Engineer: The target is a GntR family transcriptional regulator from Actinomycetes: MSLPEQLEEEIVLGLRFPRERLVEDELMRAFSAKRHVVRSALQELESRGLVERKPNVGAFVKAYTAKEVRDLYAVRELLEVHCARLIAVPVPAERLDELVEIQRRHDAGVETGQLHEVMKANTAFHRTLFGLSDNTVLVDAIQRHAQMAHAIRSVTVTSPEYLARSRNEHWAMIEALRAGDPETLAETCREHLLPSRDAYLNRLTAP

The starting antibody Fv, numbered sequentially along each chain, is: VH: EVQLQESGPSLVKPSQTLSLTCSVTGDSVTRNPWSWIRKFPGNKLEYMGYIGSKGYINYHPSLKSRISITRDTSKNQHYLQLSSVTTEDTATYYCANGSRDYWGEGTLVTVSA VL: DIVLTQSPATLSVTPGDSVSLSCRASQSVDYSLHWYQQKSHESPRLLIKYTSMLASGIPSRFSGSGSGTDFTLSINSVETEDFGMYFCQQRGSRPWTFGGGTKLEIK

Here is the predicted structure of the unmutated complex.
């Protein structure tokens, strides 16, 4: 994995929290990387919305305002719900089996607390799910906005309750596909966005 | 609020076709899968089949040669037909939506000579 | 077809007791296992979906657990309104099948 990929993963897994300072010397040691490589990775992650650089102060894990969170998740809902409604039913058995296999890896990660495996399987699940629309432009747009949300999702990623809910919602999506029911799929996709959004917003307004 | 109501005959003779209607209010037959389930004497439940939101049909394999589930979007109804019935088809028949939050009251259909 | 075996067939309890009902699948259904309650002269009511998720309006004294082939419905402090039949259903493989039911009755 490249350094920007490794650092993004640490943000997603909640090993680095919103507003956390990303100190170049520490990153150089942690990743055994030269300074220019670390700087390039921070610039790349800034362009993806995961890192915020403040001139003469340093680099930080992006902290979204309440408005930015609501705006981002409104776009995610628009794209993901629409994509779910476009999926042609019935889904070919081979493609559905692929999705089920990914979800079984997600199940195993949730059951054993292997958060790295949960994150990998979750990403693969959603890309494969929306890929059933066969619209690669839409899938890429969905993925870009989901990546921007990784810092927001970090607040729930270690919660067993949220992980179990996420697992159950993935199975609900699979059942909707088996039933030939894109409207139930779309509603499940909409609800699936709420836990991380709401948890992050609640932290911003908590006393 | 969603309401489902089954209607049809309570007595059917062997070899005839059982025909039931499920009338839906508060939702559209095009938004959800709509299912038929039956409960036999002795509390055995059987999922008979469904019609999907885009009209996709799935039937229990043991019923495939005898069952037809259809819908009429203008009347907001869906229908069950089960041909060549025997006394073993005596059961309470339910319709339900895909989320399973809403079920009809059920209708007992007795198949006897 | 996946066979779901529910045990016990009948469970006699006093209101206030806590109970567990078992559902075993003949092969893995992953997390696609759901529970229904049916009281006398009523239609079935969905209690638990996806092994552990409470359906809308279901009291928190109900809970579910398990995965794969072994599943449990638990009722903490049974109330008089809880007596009736309980069915599990799998949707992991077609045809979707139900268990034979457990009757929860007053002792």
């Amino acid at each position: 994995m490249s350094l920007p990929e490794q650092l993004e993963e640490e943000i997603v897994l909640g090993l680095r929290f919103p507003r956390e300072r990303l100190v170049e010397d520490e990153l150089m040691r942690a990743f055994s990387a030269k300074r220019h490589v670390v700087r390039s990775a921070l610039q790349e992650l800034e362009s993806r919305g995961l890192v915020e650089r403040k001139p003469n102060v340093g680099a930080f894990v992006k902290a979204y305002t309440a408005k930015e969170v609501r705006d981002l998740y409104a776009v995610r809902e628009l794209l993901e719900v629409h994509c779910a409604r476009l999926i042609a039913v019935p889904v070919p058995a081979e493609r559905l089996d692929e999705l089920v296999e990914i979800q079984r890896r997600h199940d195993a990660g949730v059951e054993t607390g292997q958060l790295h495996e949960v994150m990998k399987a979750n990403t693969a699940f959603h890309r494969t799910l929306f890929g059933l629309s066969d619209n690669t432009v839409l899938v890429d747009a969905i993925q870009r906005h989901a990546q921007m949300a990784h810092a927001i999702r970090s607040v729930t990623v270690t919660s067993p309750e949220y992980l179990a809910r996420s697992r159950n919602e993935h199975w609900a999506m699979i059942e909707a596909l088996r039933a030939g029911d894109p409207e139930t799929l779309a509603e499940t996709c909409r609800e699936h966005l709420l836990p991380s959004r709401d948890a992050y917003l609640n932290r911003l307004t908590a006393p | 609020e969603v309401q489902l109501q089954e209607s049809g005959p309570s007595l059917v003779k062997p070899s005839q076709t059982l025909s039931l209607t499920c009338s839906v209010t508060g939702d559209s037959v095009t938004r959800n899968p709509w299912s038929w389930i039956r409960k036999f004497p002795g509390n055995k439940l059987e999922y008979m089949g469904y019609i999907g939101s885009k009209g996709y049909i799935n039937y229990h394999p043991s019923l495939k040669s005898r069952i037809s589930i259809t819908r009429d979007t203008s009347k907001n109804q869906h229908y069950l037909q089960l041909s060549s019935v025997t006394t073993e088809d005596t059961a309470t028949y339910y319709c339900a939506n895909g989320s399973r939050d809403y079920w009809g009251e059920g209708t007992l259909v007795t198949v006897s000579a | 077809d996946i066979v779901l075996t529910q045990s016990p067939a009948t469970l006699s309890v006093t209101p206030g007791d806590s109970v567990s009902l078992s559902c075993r699948a003949s092969q893995s259904v992953d997390y696609s296992l759901h529970w229904y309650q049916q009281k006398s002269h009523e239609s079935p009511r969905l209690l638990i979906k996806y092994t552990s998720m409470l359906a809308s309006g279901i009291p928190s004294r109900f809970s579910g657990s398990g995965s794969g082939t072994d599943f449990t419905l638990s009722i903490n402090s049974v109330e008089t309104e809880d007596f009736g039949m309980y069915f599990c259903q799998q949707r992991g493989s077609r045809p979707w099948t139900f268990g034979g039911g457990t009757k929860l009755e007053i002792k």

Analyst: Every structure and every effect on binding here comes from computation, not experiment.

Engineer: What happens with heavy K54R and light S32I?

Analyst: The modelled interaction gets stronger, and this becomes the incumbent, the design to build on. Heavy R54 still rests against target P182, and trades contact with V89 for a hydrogen bond to the R85 backbone. Light I32 gives up serine's hydrogen bond to target E175 but lays a hydrophobic side chain against W171, while light R91 gains a salt bridge to E175. Either substitution could be responsible.

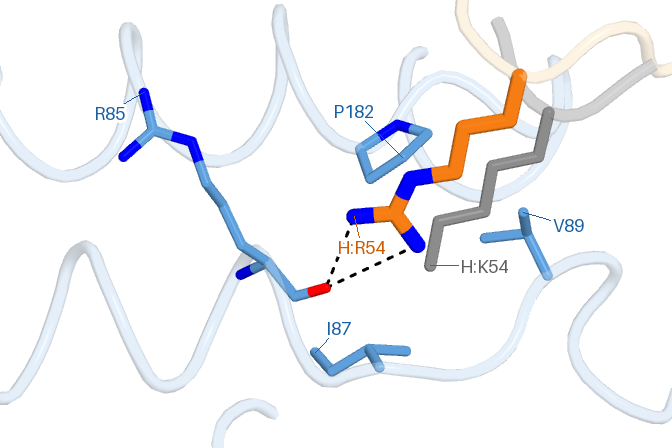
Heavy K54R is shown with the old side chain gray, the new one orange, and target R85, I87, V89 and P182 blue. Throughout, dashed lines are the polar contacts of just the one model drawn; some don't hold up in repeat predictions, and the text doesn't count them.

Engineer: And light D30Y, S52D, R94L and W96Y together?

Analyst: They are predicted to impair binding, so the incumbent stays. Light D52 adds a salt bridge to target R167, but light Y30 loses the one to R104. Light L94 drops a hydrogen bond to the target R178 backbone, light Y96 only grazes A179, and light H34 stops bonding to E175. These losses probably outweigh the gain.

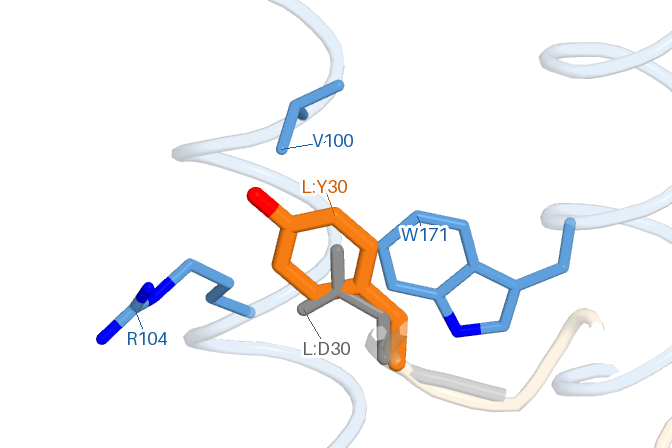
Light D30Y is shown with target V100, R104 and W171.

Engineer: What about heavy P33L alone?

Analyst: It is predicted to be advantageous and is kept. Both proline and leucine at this CDR-H1 position lie against target D181, so the contacts don't explain the improvement.

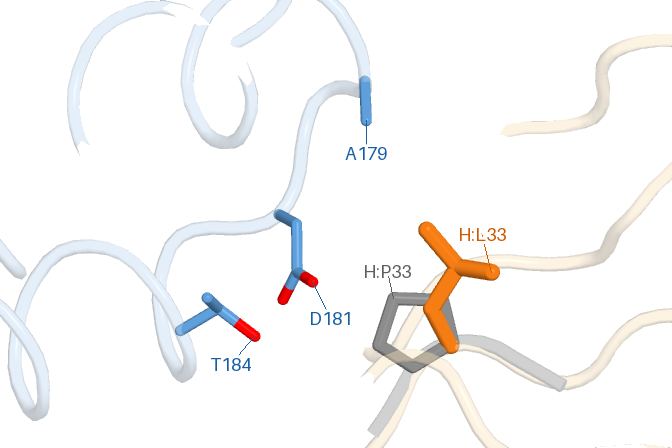
Heavy P33L is shown with target A179, D181 and T184.

Engineer: How does the step with heavy R54N and R100L go?

Analyst: The modelled interaction gets weaker, and both are dropped. The shorter heavy N54 loses the bond to the target R85 backbone and the contact with P182. In CDR-H3, heavy L100 cannot keep arginine's salt bridge to target E175 and finds no lasting partner. Reach and positive charge may both matter.

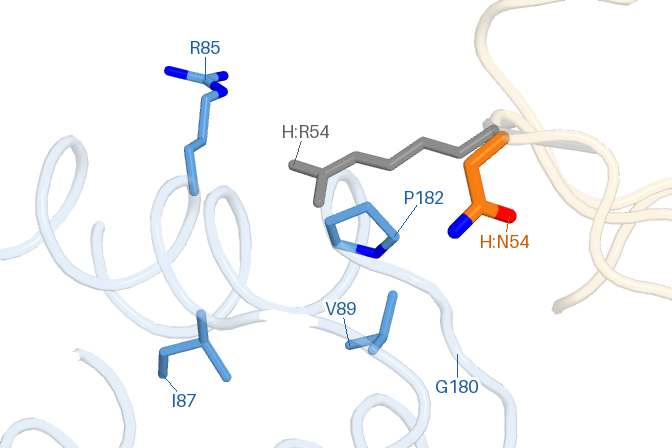
Heavy R54N is shown with target R85, V89, G180 and P182.

Engineer: What do heavy Y50R and light I32P do?

Analyst: The pair is predicted to be severely damaging and is discarded. In the incumbent, heavy Y50 contacts target A179 and hydrogen-bonds to its backbone, while light I32 sits against W171 and E175. The variant cannot be placed reliably, so its contacts are unknown. Losing the ring or constraining CDR-L1 with proline could be to blame.

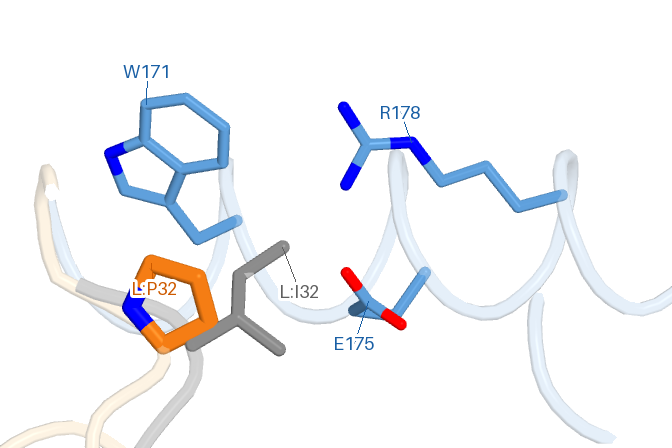
Light I32P is shown with target W171, E175 and R178.

Engineer: Suppose heavy L33F, S53Y and R100Y come with light Y31F?

Analyst: Predicted binding is far weaker, and the incumbent stands. No dependable binding arrangement emerges, but light F31 lacks the hydroxyl for bonding to target E111, and heavy Y100 lacks the charge for pairing with E175. The rings at heavy 33 and 53 might also crowd the target around D181 to E183.

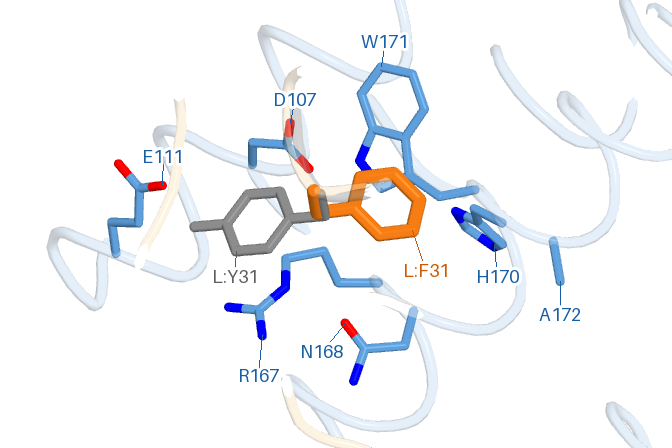
Light Y31F, overlaid on the earlier design's pose, is shown with target D107, E111, R167 and W171.

Engineer: How about light Y50W and M53S, in CDR-L2?

Analyst: They are predicted to be tolerated, with no real gain, and are not adopted. Light W50 reproduces tyrosine's contacts with target N168, W171, A172 and E175, hydrogen bonds included. Light S53 hydrogen-bonds to target N168, where methionine simply rests against it. Another large aromatic with a donor group apparently serves at light 50.

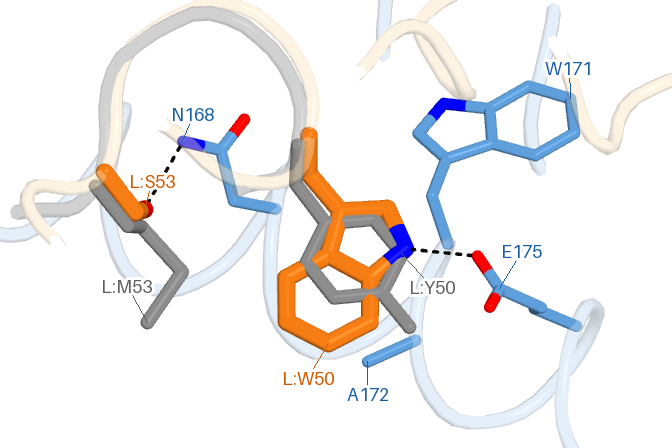
Light Y50W and M53S are shown with target N168, W171, A172 and E175.

Engineer: What comes of heavy L33G and Y50T with light Y31L and S52Y?

Analyst: The modelled interaction gets much weaker, so none is kept. The small heavy G33 and T50 let go of target D181 and A179. Light L31 retains target W171 but loses D107, R167 and the bond to E111. Light Y52 forfeits the hydrogen bond to target N168, and light H34 its bond to E175. Stripping contacts from both chains likely explains the size of the drop.

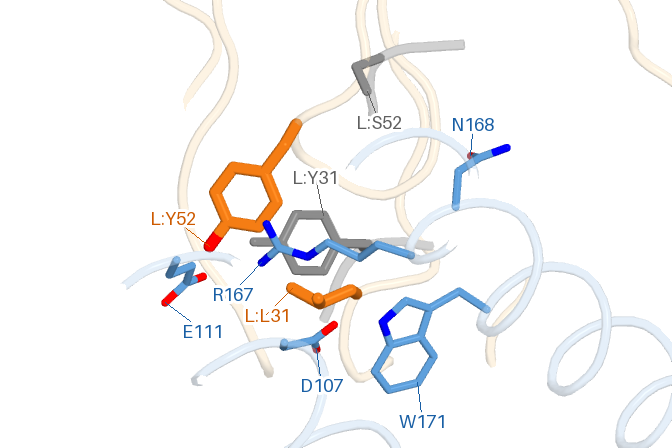
Light Y31L and S52Y are shown with target D107, E111, R167, N168 and W171.

Engineer: And heavy G52N and S99F with light S52D and M53Q?

Analyst: This step is predicted to improve binding, and all four enter the incumbent. Two previously idle positions engage: heavy N52 hydrogen-bonds to the backbone of target A179 and G180 and contacts D181, while heavy F99 covers E175, A179 and T184. Light D52 keeps the bond to target N168 and adds a salt bridge to R167, though light Q53 only brushes R165 and N168.

The neighbours adjust too. Heavy S53 now bonds to target D181 and meets E183, while heavy L33 eases off D181, heavy Y50 loses its bond to A179, and heavy Y56 leaves P90. No single substitution can take the credit, and light S52D also appears in an earlier, unfavorable combination.

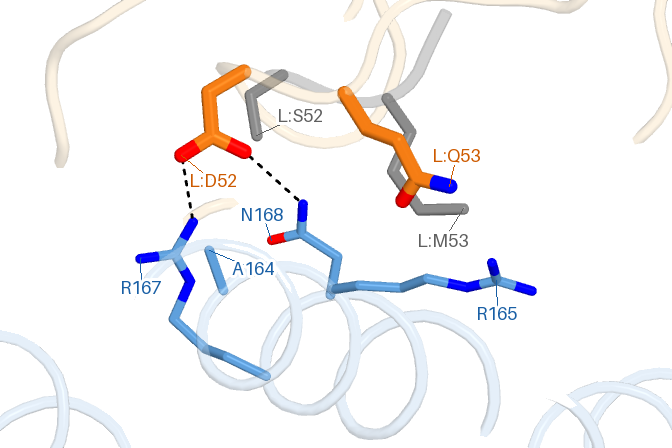
Light S52D and M53Q are shown with target A164, R165, R167 and N168.

Engineer: What does heavy N32Q do?

Analyst: Predicted binding is about the same, so asparagine stays. Both amides skim target D181, and the longer glutamine adds only a glancing contact with T184.

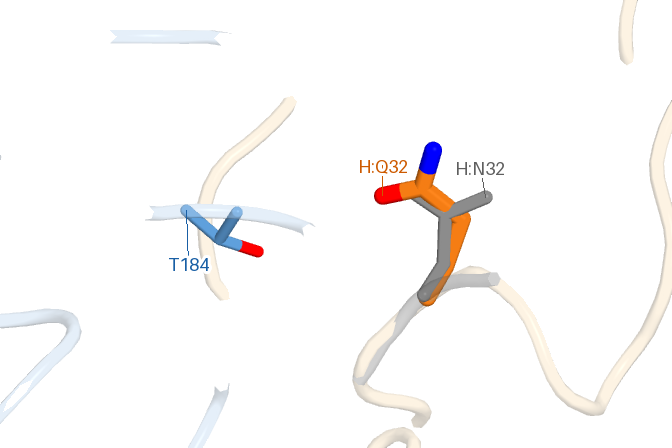
Heavy N32Q is shown with target T184.

Engineer: And heavy Y56L?

Analyst: It is predicted to be tolerated, without displacing the incumbent. Tyrosine by now only grazes target V89, and leucine has no stable contact. Elsewhere, heavy R31 nears the like-charged target R85 and light R94 loses its bond to the R178 backbone, with little net effect.

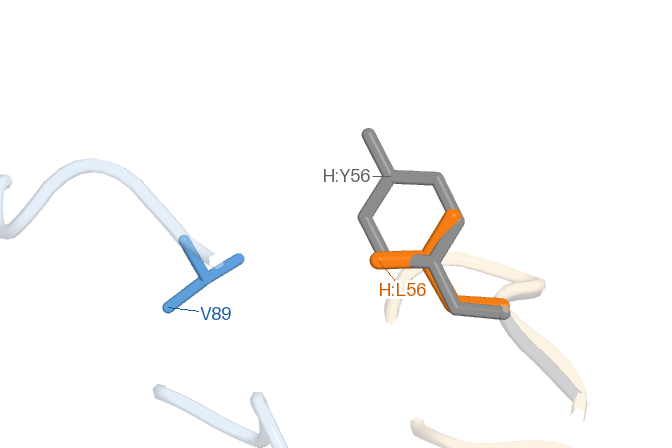
Heavy Y56L is shown with target V89.

Engineer: How does light Y31N fare?

Analyst: It is predicted to impair binding, and tyrosine is retained. The ring spans target D107, E111, R167 and W171, with a hydrogen bond to E111, whereas asparagine keeps only W171. Heavy S53 also loses its backbone bond to target D181, although light W96 gains contact with A179. This lone substitution suggests that a small polar group cannot replace tyrosine's breadth and reach.

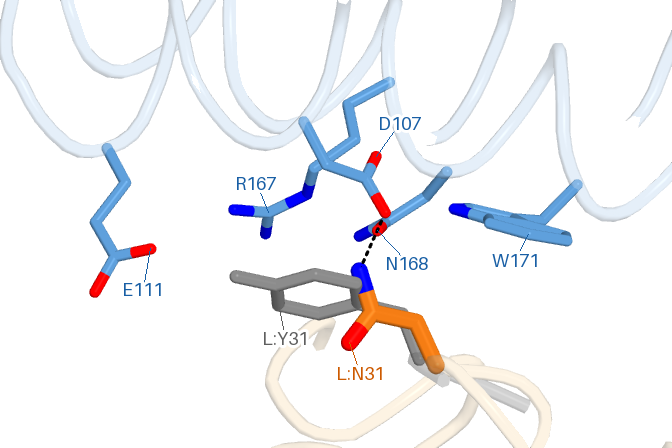
Light Y31N is shown with target D107, E111, R167, N168 and W171.

Engineer: What about heavy L33Y and R100D with light K49N and Y50V?

Analyst: The modelled interaction gets far weaker, and the set is rejected. The variant has no trustworthy placement, so only the old contacts offer clues. Heavy R100 now pairs with target E187 and E191, which would likely repel aspartate. Valine at light 50 could neither bond to target E175 as tyrosine does nor easily cover N168, W171 and A172. Heavy L33 and light K49 make only marginal contact, but their replacements may contribute.

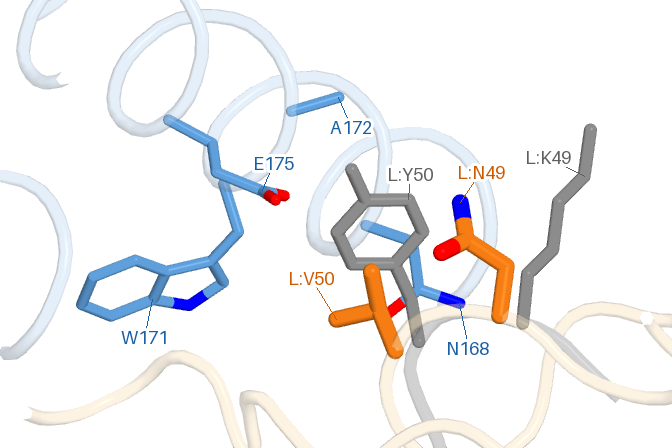
Light Y50V and K49N, overlaid on the earlier design's pose, are shown with target N168, W171, A172 and E175.

Engineer: What is the effect of heavy N58E?

Analyst: The modelled interaction is essentially unchanged, and the incumbent remains. Neither side chain at this CDR-H2 position holds a target contact, so the new charge seems to have no partner.

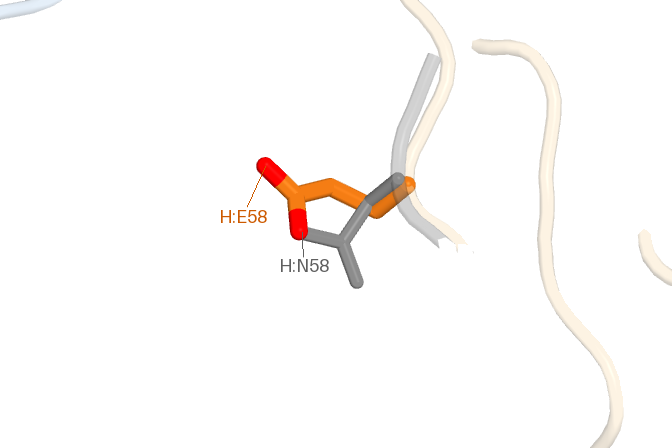
Heavy N58E is shown, with no target residue near enough to draw.

Engineer: And heavy R54Y?

Analyst: It is predicted to be highly damaging, so arginine stays. In the incumbent, heavy R54 just leans on target P182, yet with tyrosine the complex cannot be modelled with confidence. That contact hardly explains so large a loss. The site may prefer a flexible, positive side chain to a rigid ring.

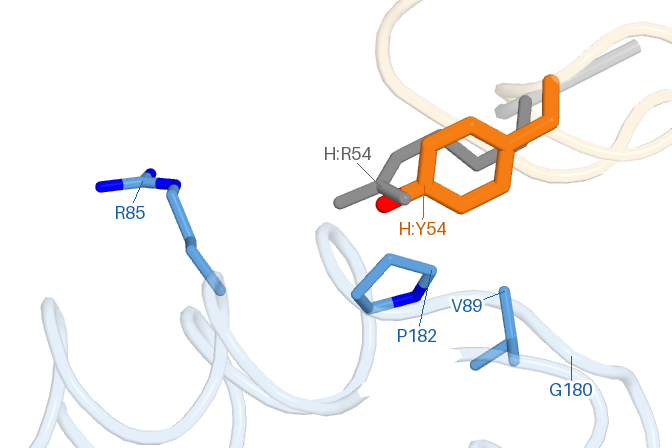
Heavy R54Y, overlaid on the earlier design's pose, is shown with target R85, V89, G180 and P182.

Engineer: Which design is best overall?

Analyst: The one carrying heavy P33L, G52N, K54R and S99F with light S32I, S52D and M53Q. Its interface is confidently modelled, and it is predicted to bind far better than the start. Its sequence is: VH: EVQLQESGPSLVKPSQTLSLTCSVTGDSVTRNLWSWIRKFPGNKLEYMGYINSRGYINYHPSLKSRISITRDTSKNQHYLQLSSVTTEDTATYYCANGFRDYWGEGTLVTVSA VL: DIVLTQSPATLSVTPGDSVSLSCRASQSVDYILHWYQQKSHESPRLLIKYTDQLASGIPSRFSGSGSGTDFTLSINSVETEDFGMYFCQQRGSRPWTFGGGTKLEIK

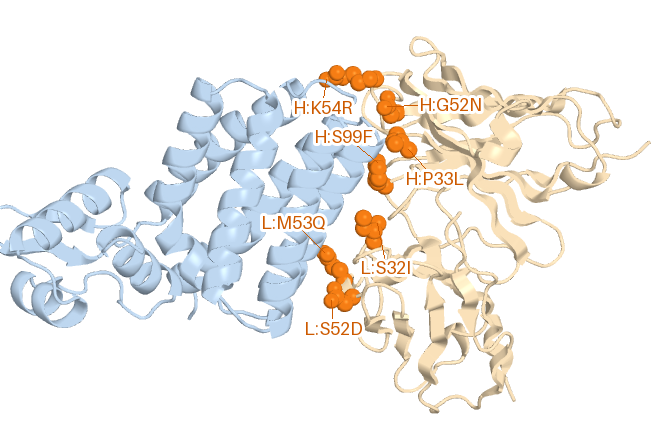
The whole final complex is shown with the target pale blue, the binder pale orange, and side chains that differ from the start as orange spheres.

Engineer: So what does this target want from a binder?

Analyst: On the target's helical surface around W171, the predictions favor large aromatics that can donate hydrogen bonds: tyrosine at light 31 and tyrosine or tryptophan at light 50, beside a hydrophobic light I32. Complementary charges surround them, with light D30 facing target R104, light D52 facing R167, light R91 facing E175, and heavy R100 facing E187 and E191.

Along target A179 to T184, they favor small hydrogen-bonding side chains at heavy 52 and 53, aromatics at heavy 50 and 99, leucine over proline at heavy 33, and arginine at heavy 54. Many of these preferences rest on grouped substitutions, so they are tentative. Heavy 32, 56 and 58 look indifferent to the changes tried.

The predictions argue most directly against shrinking light Y31 or putting tyrosine at heavy 54. Less directly, they discourage removing the ring at position 50 of either chain, losing the positive charge at heavy 100, or placing proline at light 32.